Side-chain swaps in a minibinder against ketopantoate reductase

The target was the C-terminal region of ketopantoate reductase PanE/ApbA from the Terrabacteria group.

Target sequence: MLNVGVNQTCMVYGTTYGGVINEEEPHRTFISAMREVIAVANAEGIALSEKELNMYVSLIASLQPDLMPSMAQDRINKKPCEVDAFSGKLIELAERHGLHVPVNRFLNRQAKEIESEYI

Starting binder sequence: MSIAERIRRALEEAPDEEARRFFFQWFLSLFEDLLENIDEDYETEGMTYEDAVEIRRELRELLEELDAQ

Computed backbone of the complex, before any changes:
């Protein structure tokens, strides 16, 4: 399983849960991507907010900083299609509502390029 | 209200089934990742290991209900 927020960010930057929390660029990218997810959810009538984002950030920050999502590392080899199932679907939902999700598009594109080079 | 109940209510109010399924799967994936990386002594922000297990179970059941239509 590949979570749109943390898993893609870790995969693209080659970093860990600690990196996503503590390194400026991965952290900023992760937060921006999550805010795009929230905006799409709200357009679909799903009442997500910064409260859910803050909960998610707190959970990630509580993990051992050197851990990496197993899906980001192992999934490069097993299920390239799952990246499309999550981030590709998010982009599709955003387009239905005329919403821009540039950070998720960047992450989706970079993840696909990494997978194409490996396969 | 628990985190699981808030997520469930927010997602059940979504009129579009495709969007609702996507966000259920999205939250389920979050708690599956969490549980792979914590032990039974885990606690943060009032969320215990047992809370995460229950949330995962509830999200799985709701997703199965959507699949059954």
């Amino acid at each position: 399983m590949l979570n749109v927020g943390v898993n893609q960010t870790c995969m693209v930057y080659g970093t860990t849960y600690g990196g996503v929390i503590n390194e400026e660029e991965p952290h900023r990218t992760f937060i921006s991507a999550m805010r795009e997810v929230i905006a799409v959810a709200n357009a679909e009538g799903i009442a997500l907010s910064e409260k859910e984002l803050n909960m998610y950030v707190s959970l990630i920050a509580s993990l051992q900083p050197d851990l990496m999502p197993s899906m980001a590392q192992d999934r490069i080899n097993k299920k390239p299609c799952e990246v499309d199932a999550f981030s590709g679907k998010l982009i599709e939902l955003a387009e239905r509502h005329g919403l821009h999700v540039p950070v998720n598009r960047f992450l989706n594109r970079q993840a696909k390029e990494i997978e194409s080079e490996y396969i | 209200m628990s985190i699981a109940e808030r997520i469930r209510r927010a997602l059940e109010e979504a009129p579009d089934e495709e969007a609702r399924r996507f966000f259920f799967q999205w939250f389920l994936s979050l708690f599956e990742d969490l549980l792979e990386n914590i032990d039974e002594d885990y606690e943060t922000e009032g969320m215990t290991y047992e809370d995460a297990v229950e949330i995962r179970r509830e999200l799985r059941e709701l997703l199965e209900e959507l699949d059954a239509q």

All structures, and the direction of every change in binding, were computed predictions that no measurement confirmed.

The first variant carried A10E in the binder's first helix, where alanine had only grazed target G45, I46 and A47. It was predicted to bind more weakly than its parent, the starting design. It could not be placed reliably on the target, so no contacts explained the loss, though glutamate may have been too large or polar there.

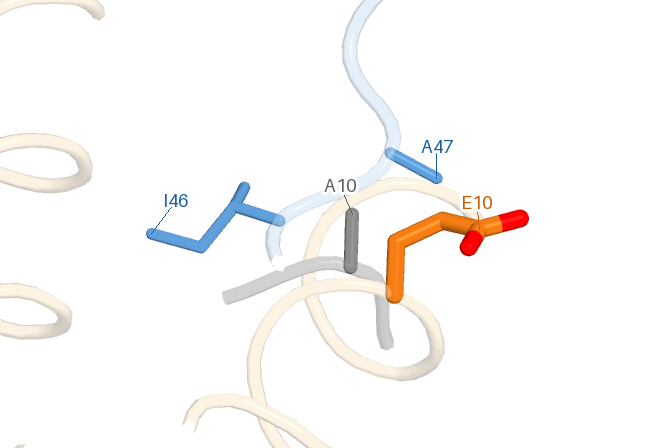
A10E is shown beside target I46 and A47, with the old side chain gray, the new one orange and target residues blue. Dashes in these pictures mark polar contacts in a single prediction; the text goes by what most predictions agree on, which may be fewer bonds.

Next door, L11I replaced a leucine that rested against target I46. With this swap the modelled complex was tighter, and the variant became the parent. Isoleucine touched the same residue, so the contacts left the gain unexplained; perhaps its branching nearer the backbone fitted better.

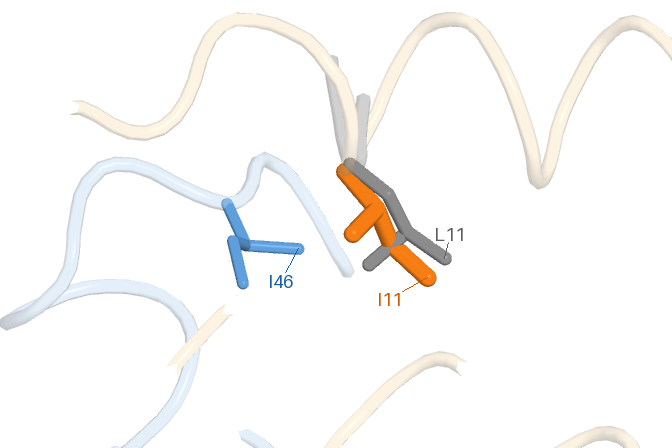
L11I is shown with target I46.

I11D then put an acid in place of that isoleucine against target I46. The swap was expected to weaken binding greatly, and I11 stayed. No dependable pose emerged, but a charge, which prefers water, would plausibly suit this hydrophobic partner less than leucine or isoleucine.

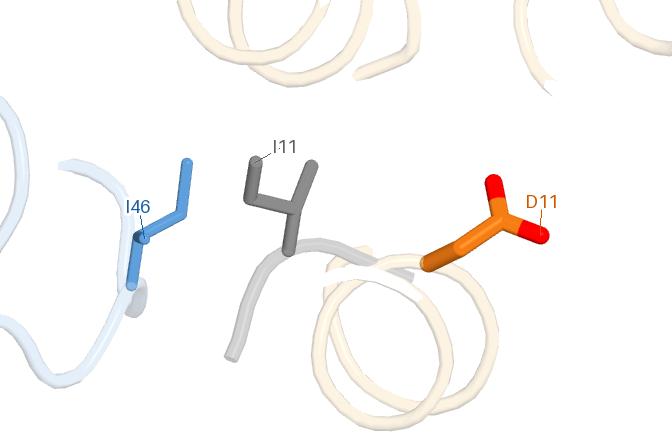
I11D is shown near target I46, with the variant laid onto the parent's pose.

In the second helix, Q25Y replaced a glutamine lying against target F86. The computed interface was worse than the parent's. Tyrosine hardly reached F86, suggesting that its rigid ring could not settle where flexible glutamine had. A new contact between binder A10 and target A47 did not compensate.

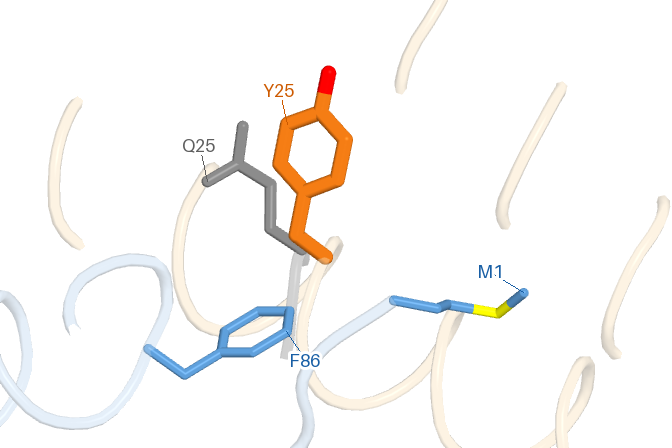
Q25Y is shown with target M1 and F86.

E36D shortened a second-helix acid that had no lasting contact with the target. Predicted affinity turned out about the same, and the parent was kept. Aspartate made no steady contact either, which probably explained the indifference despite some reshuffled packing elsewhere.

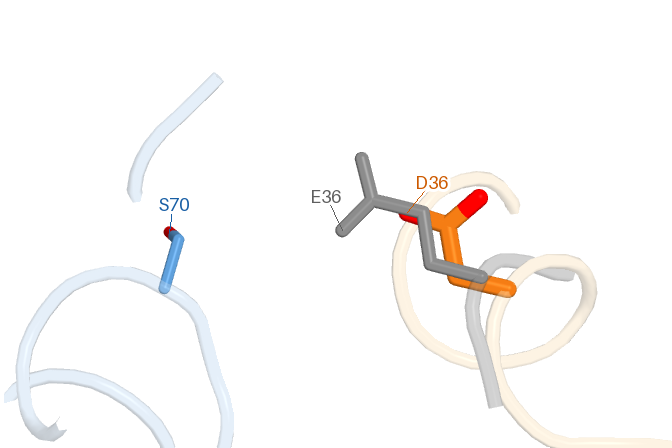
E36D is shown with target S70.

A14Y enlarged an alanine that sat against target I46, in the loop between the binder's first two helices. Versus the parent, this variant was predicted to be a far weaker binder. Tyrosine lay against target E44 and hydrogen-bonded to it, while binder R6 gained a salt bridge to target E52. Position 14 no longer met I46, however, and the ring may have been too big for the alanine's niche.

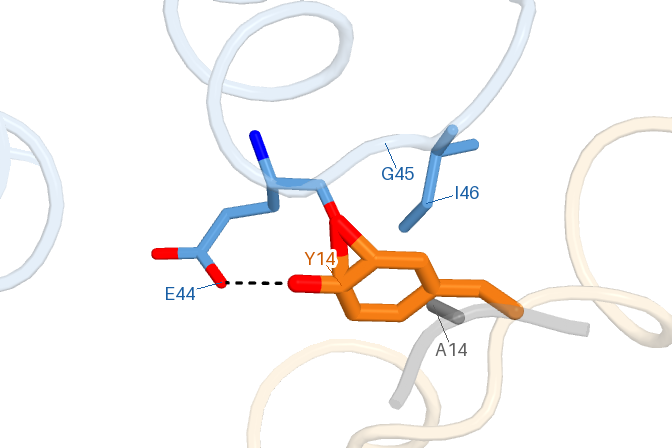
A14Y is shown with target E44, G45 and I46.

The next variant paired A14T, at that same contact with target I46, with F27Y, where a second-helix phenylalanine touched target L48. With both introduced, the modelled complex was much weaker. Threonine kept the I46 contact and hydrogen-bonded to the backbone of target E44, whereas tyrosine left L48 and only brushed target E52. Either crowding in the loop or the lost packing could have been responsible.

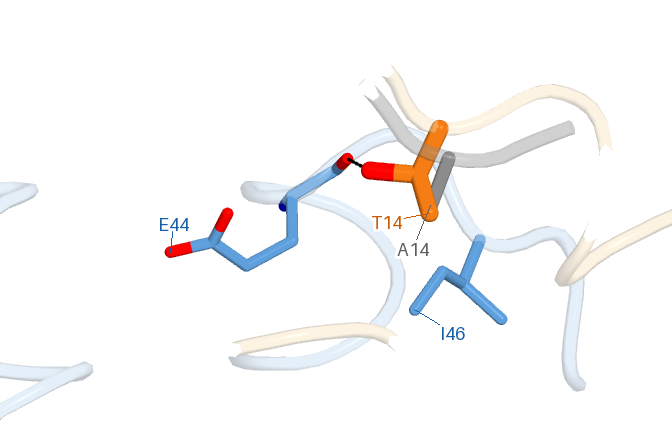
A14T is shown with target E44 and I46.

F23R and D33L came together in the second helix. Binder F23 had nestled among target V37, V40, A41 and I46, and binder D33 had hydrogen-bonded to target N7. The pair was expected to weaken binding. Arginine turned to a salt bridge with target E52 and a hydrogen bond to the backbone of target A47, while leucine met target N3 and Y17. The binder shifted, and its I11 and A14 lost target I46, possibly because a hydrophobic anchor was gone.

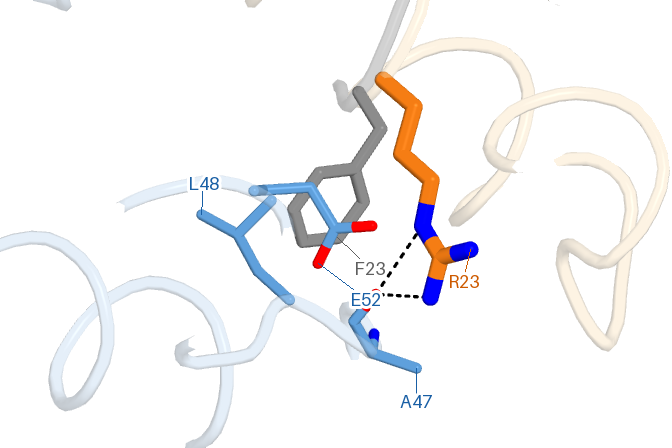
F23R is shown with target A47, L48 and E52, with the old binder laid onto the new pose.

Two loop swaps followed, D16I and M47W. Binder D16 had formed a salt bridge with target R96 while lying near the like charge of target E44, and binder M47 had touched target L59. The computed interface was far worse than the parent's. Tryptophan reached target M55 as well as L59, but isoleucine only skimmed E44, and binder I11 lost target I46. The missing salt bridge was a plausible cause, although neither swap was tested alone.

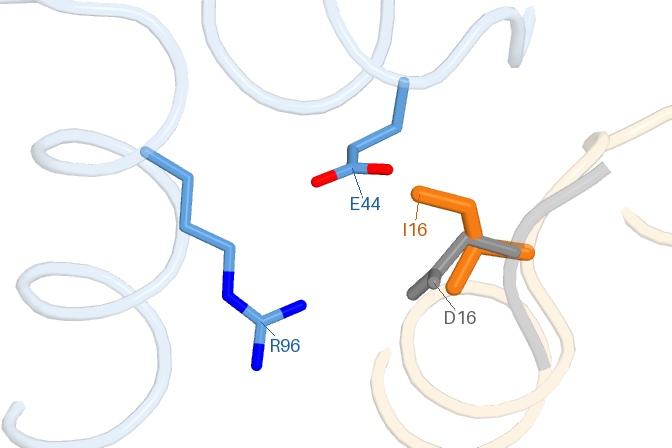
D16I is shown with target E44 and R96.

Y42I replaced a loop tyrosine that hydrogen-bonded to target S62. Predicted affinity turned out lower. Isoleucine still leaned on S62, but its side chain could not form that bond, which probably mattered.

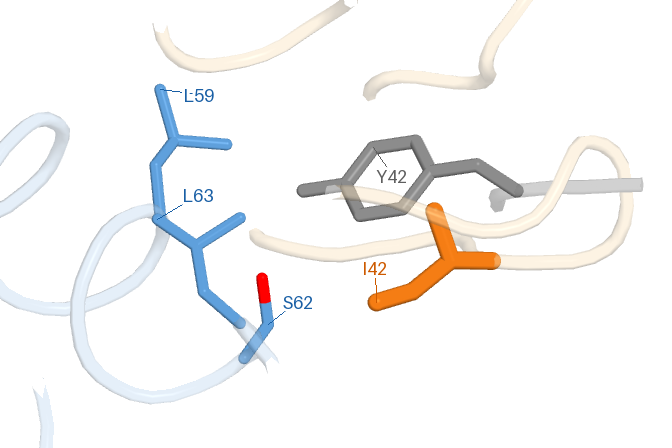
Y42I is shown with target L59, S62 and L63.

D16Y and A19L changed the loop aspartate paired with target R96 and a second-helix alanine set against target E44. This variant was predicted to bind far more weakly than the parent, which still carried only L11I. Without a trustworthy pose, a lost salt bridge and crowding near E44 remained guesses.

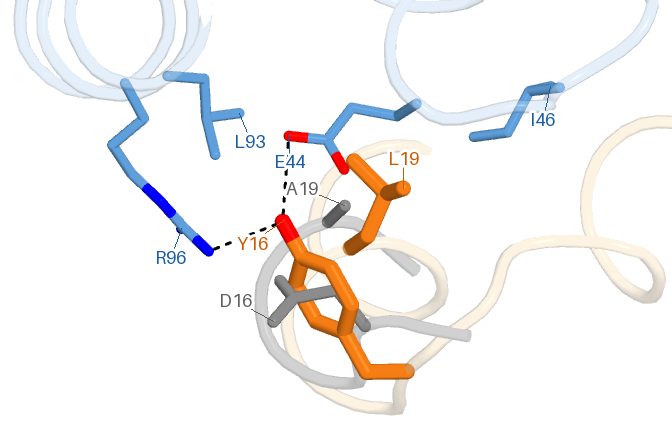
A19L and D16Y are shown with target E44, I46, L93 and R96.

F27H and D33E revisited the binder phenylalanine on target L48 and the aspartate bonded to target N7. With both introduced, the modelled complex was tighter, and this variant became the parent. Histidine lay against target Y56 and hydrogen-bonded to it. Glutamate hydrogen-bonded to target Y17 and S70 and touched target P69, while binder A10 gained a backbone hydrogen bond with target A47. A polar ring and a longer acid may each have reached better partners, but neither could be credited alone.

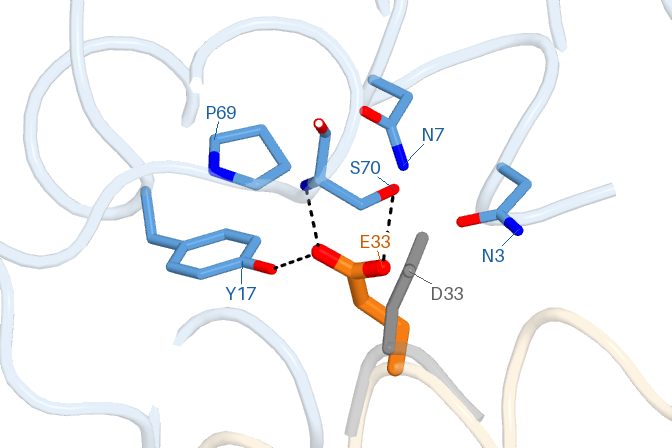
D33E is shown with target N3, N7, Y17, P69 and S70.

F23A removed the binder ring seated among target V37, V40, A41 and I46. It was expected to weaken binding greatly. No reliable pose was found, but a methyl group presumably left that hydrophobic patch uncovered, consistent with the setback in the arginine-containing variant.

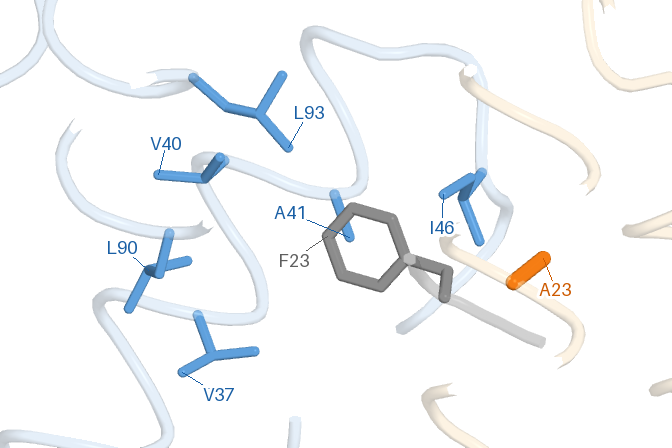
F23A is shown with target V37, V40, A41, I46, L90 and L93.

L30Q replaced a second-helix leucine touching target L2 and Y56. The computed interface was better than the parent's, and the swap was carried forward. Glutamine kept only Y56, while binder S29 lost its packing against target N3 and binder E33 its bond to target S70. These contacts did not explain the gain, though an amide might suit a partly exposed site.

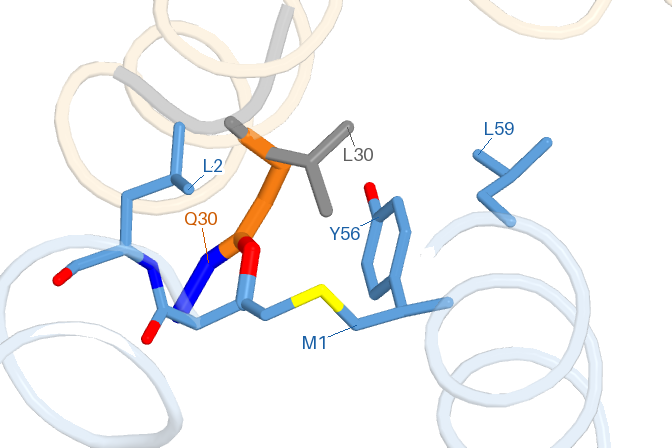
L30Q is shown with target M1, L2, Y56 and L59.

S29G and L34I altered the same helix, where serine had lightly touched target L2, N3 and F86, and leucine had rested on target L59. Predicted affinity turned out lower. Glycine grazed target M1 and N3, and isoleucine kept L59, so the contacts offered no clear cause.

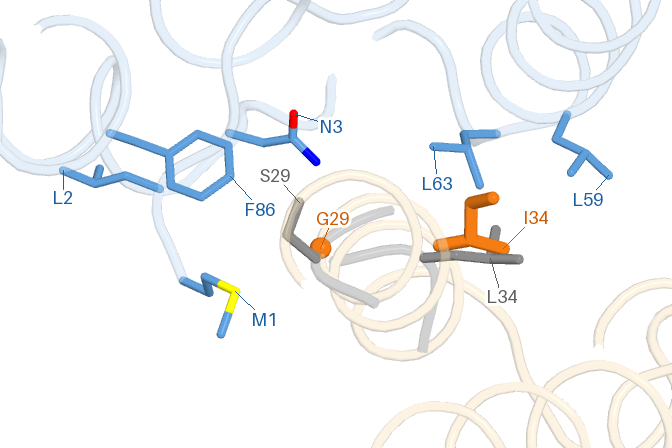
L34I and S29G are shown with target M1, L2, N3, L59, L63 and F86.

S29G was then made alone, removing the serine that skimmed target L2, N3 and F86. The variant was predicted to bind about as well as the parent, which was retained. Glycine again grazed target M1 and N3. This pointed to L34I as the likely liability in the preceding pair, perhaps because isoleucine suits a helix less well than leucine.

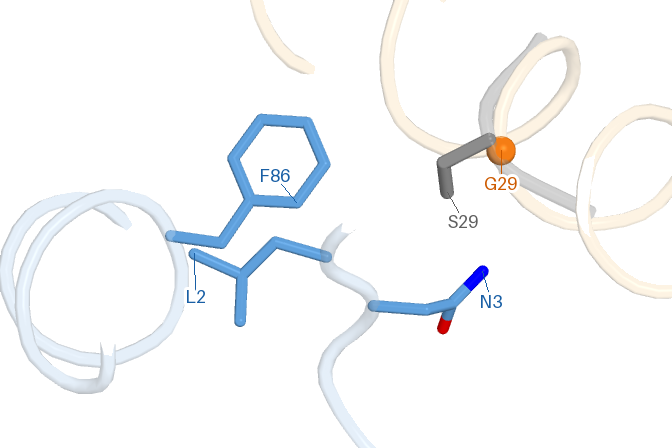
S29G is shown with target L2, N3 and F86.

Q25E put a charge on the binder position lying against target F86. The modelled complex was essentially no different, and the parent stood. Glutamate kept the F86 contact that tyrosine had nearly lost, suggesting that shape mattered more than charge here.

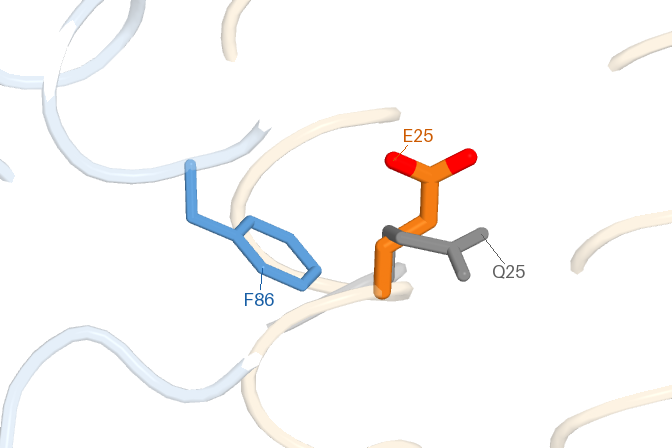
Q25E is shown with target F86.

The best design overall carried L11I, F27H, L30Q and D33E, and was predicted to bind far better than the starting design.

Final binder sequence: MSIAERIRRAIEEAPDEEARRFFFQWHLSQFEELLENIDEDYETEGMTYEDAVEIRRELRELLEELDAQ

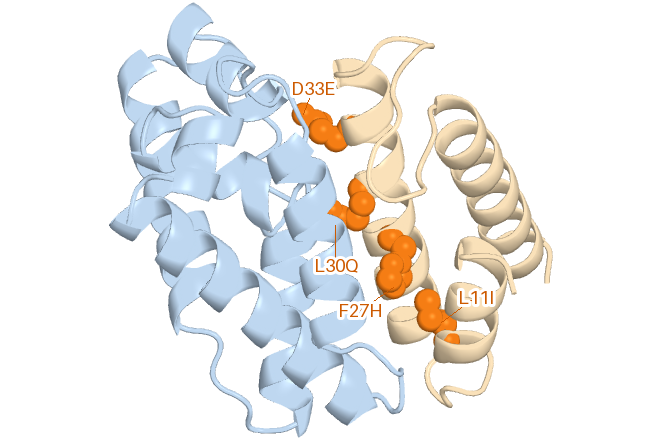
The whole final complex is shown with the target pale blue, the binder pale orange and the side chains that differ from the start as orange spheres.

The predictions favored a binder whose second helix laid aromatic side chains on the target's hydrophobic surface. Binder F23 on target V37, V40, A41 and I46 had the strongest support. Beside it, binder F22 covered target F86, K89, L90 and L93, and binder W26 covered target V4, M34, V37, L48 and Y56, though neither was varied. Isoleucine at binder position 11 and a small alanine at 14 suited target I46, and leucine at 34 appeared to suit target L59.

Around that core, the predictions favored polar side chains with the reach to meet a partner: binder H27 and Q30 at target Y56, binder E33 at target N7 and Y17, binder Y42 at target S62, and probably binder D16 at target R96. Binder positions 25, 29 and 36 tolerated modest changes. The predictions disfavored acids at binder positions 10 and 11, bulky rings at 14 and 25, and loss of the ring at 23.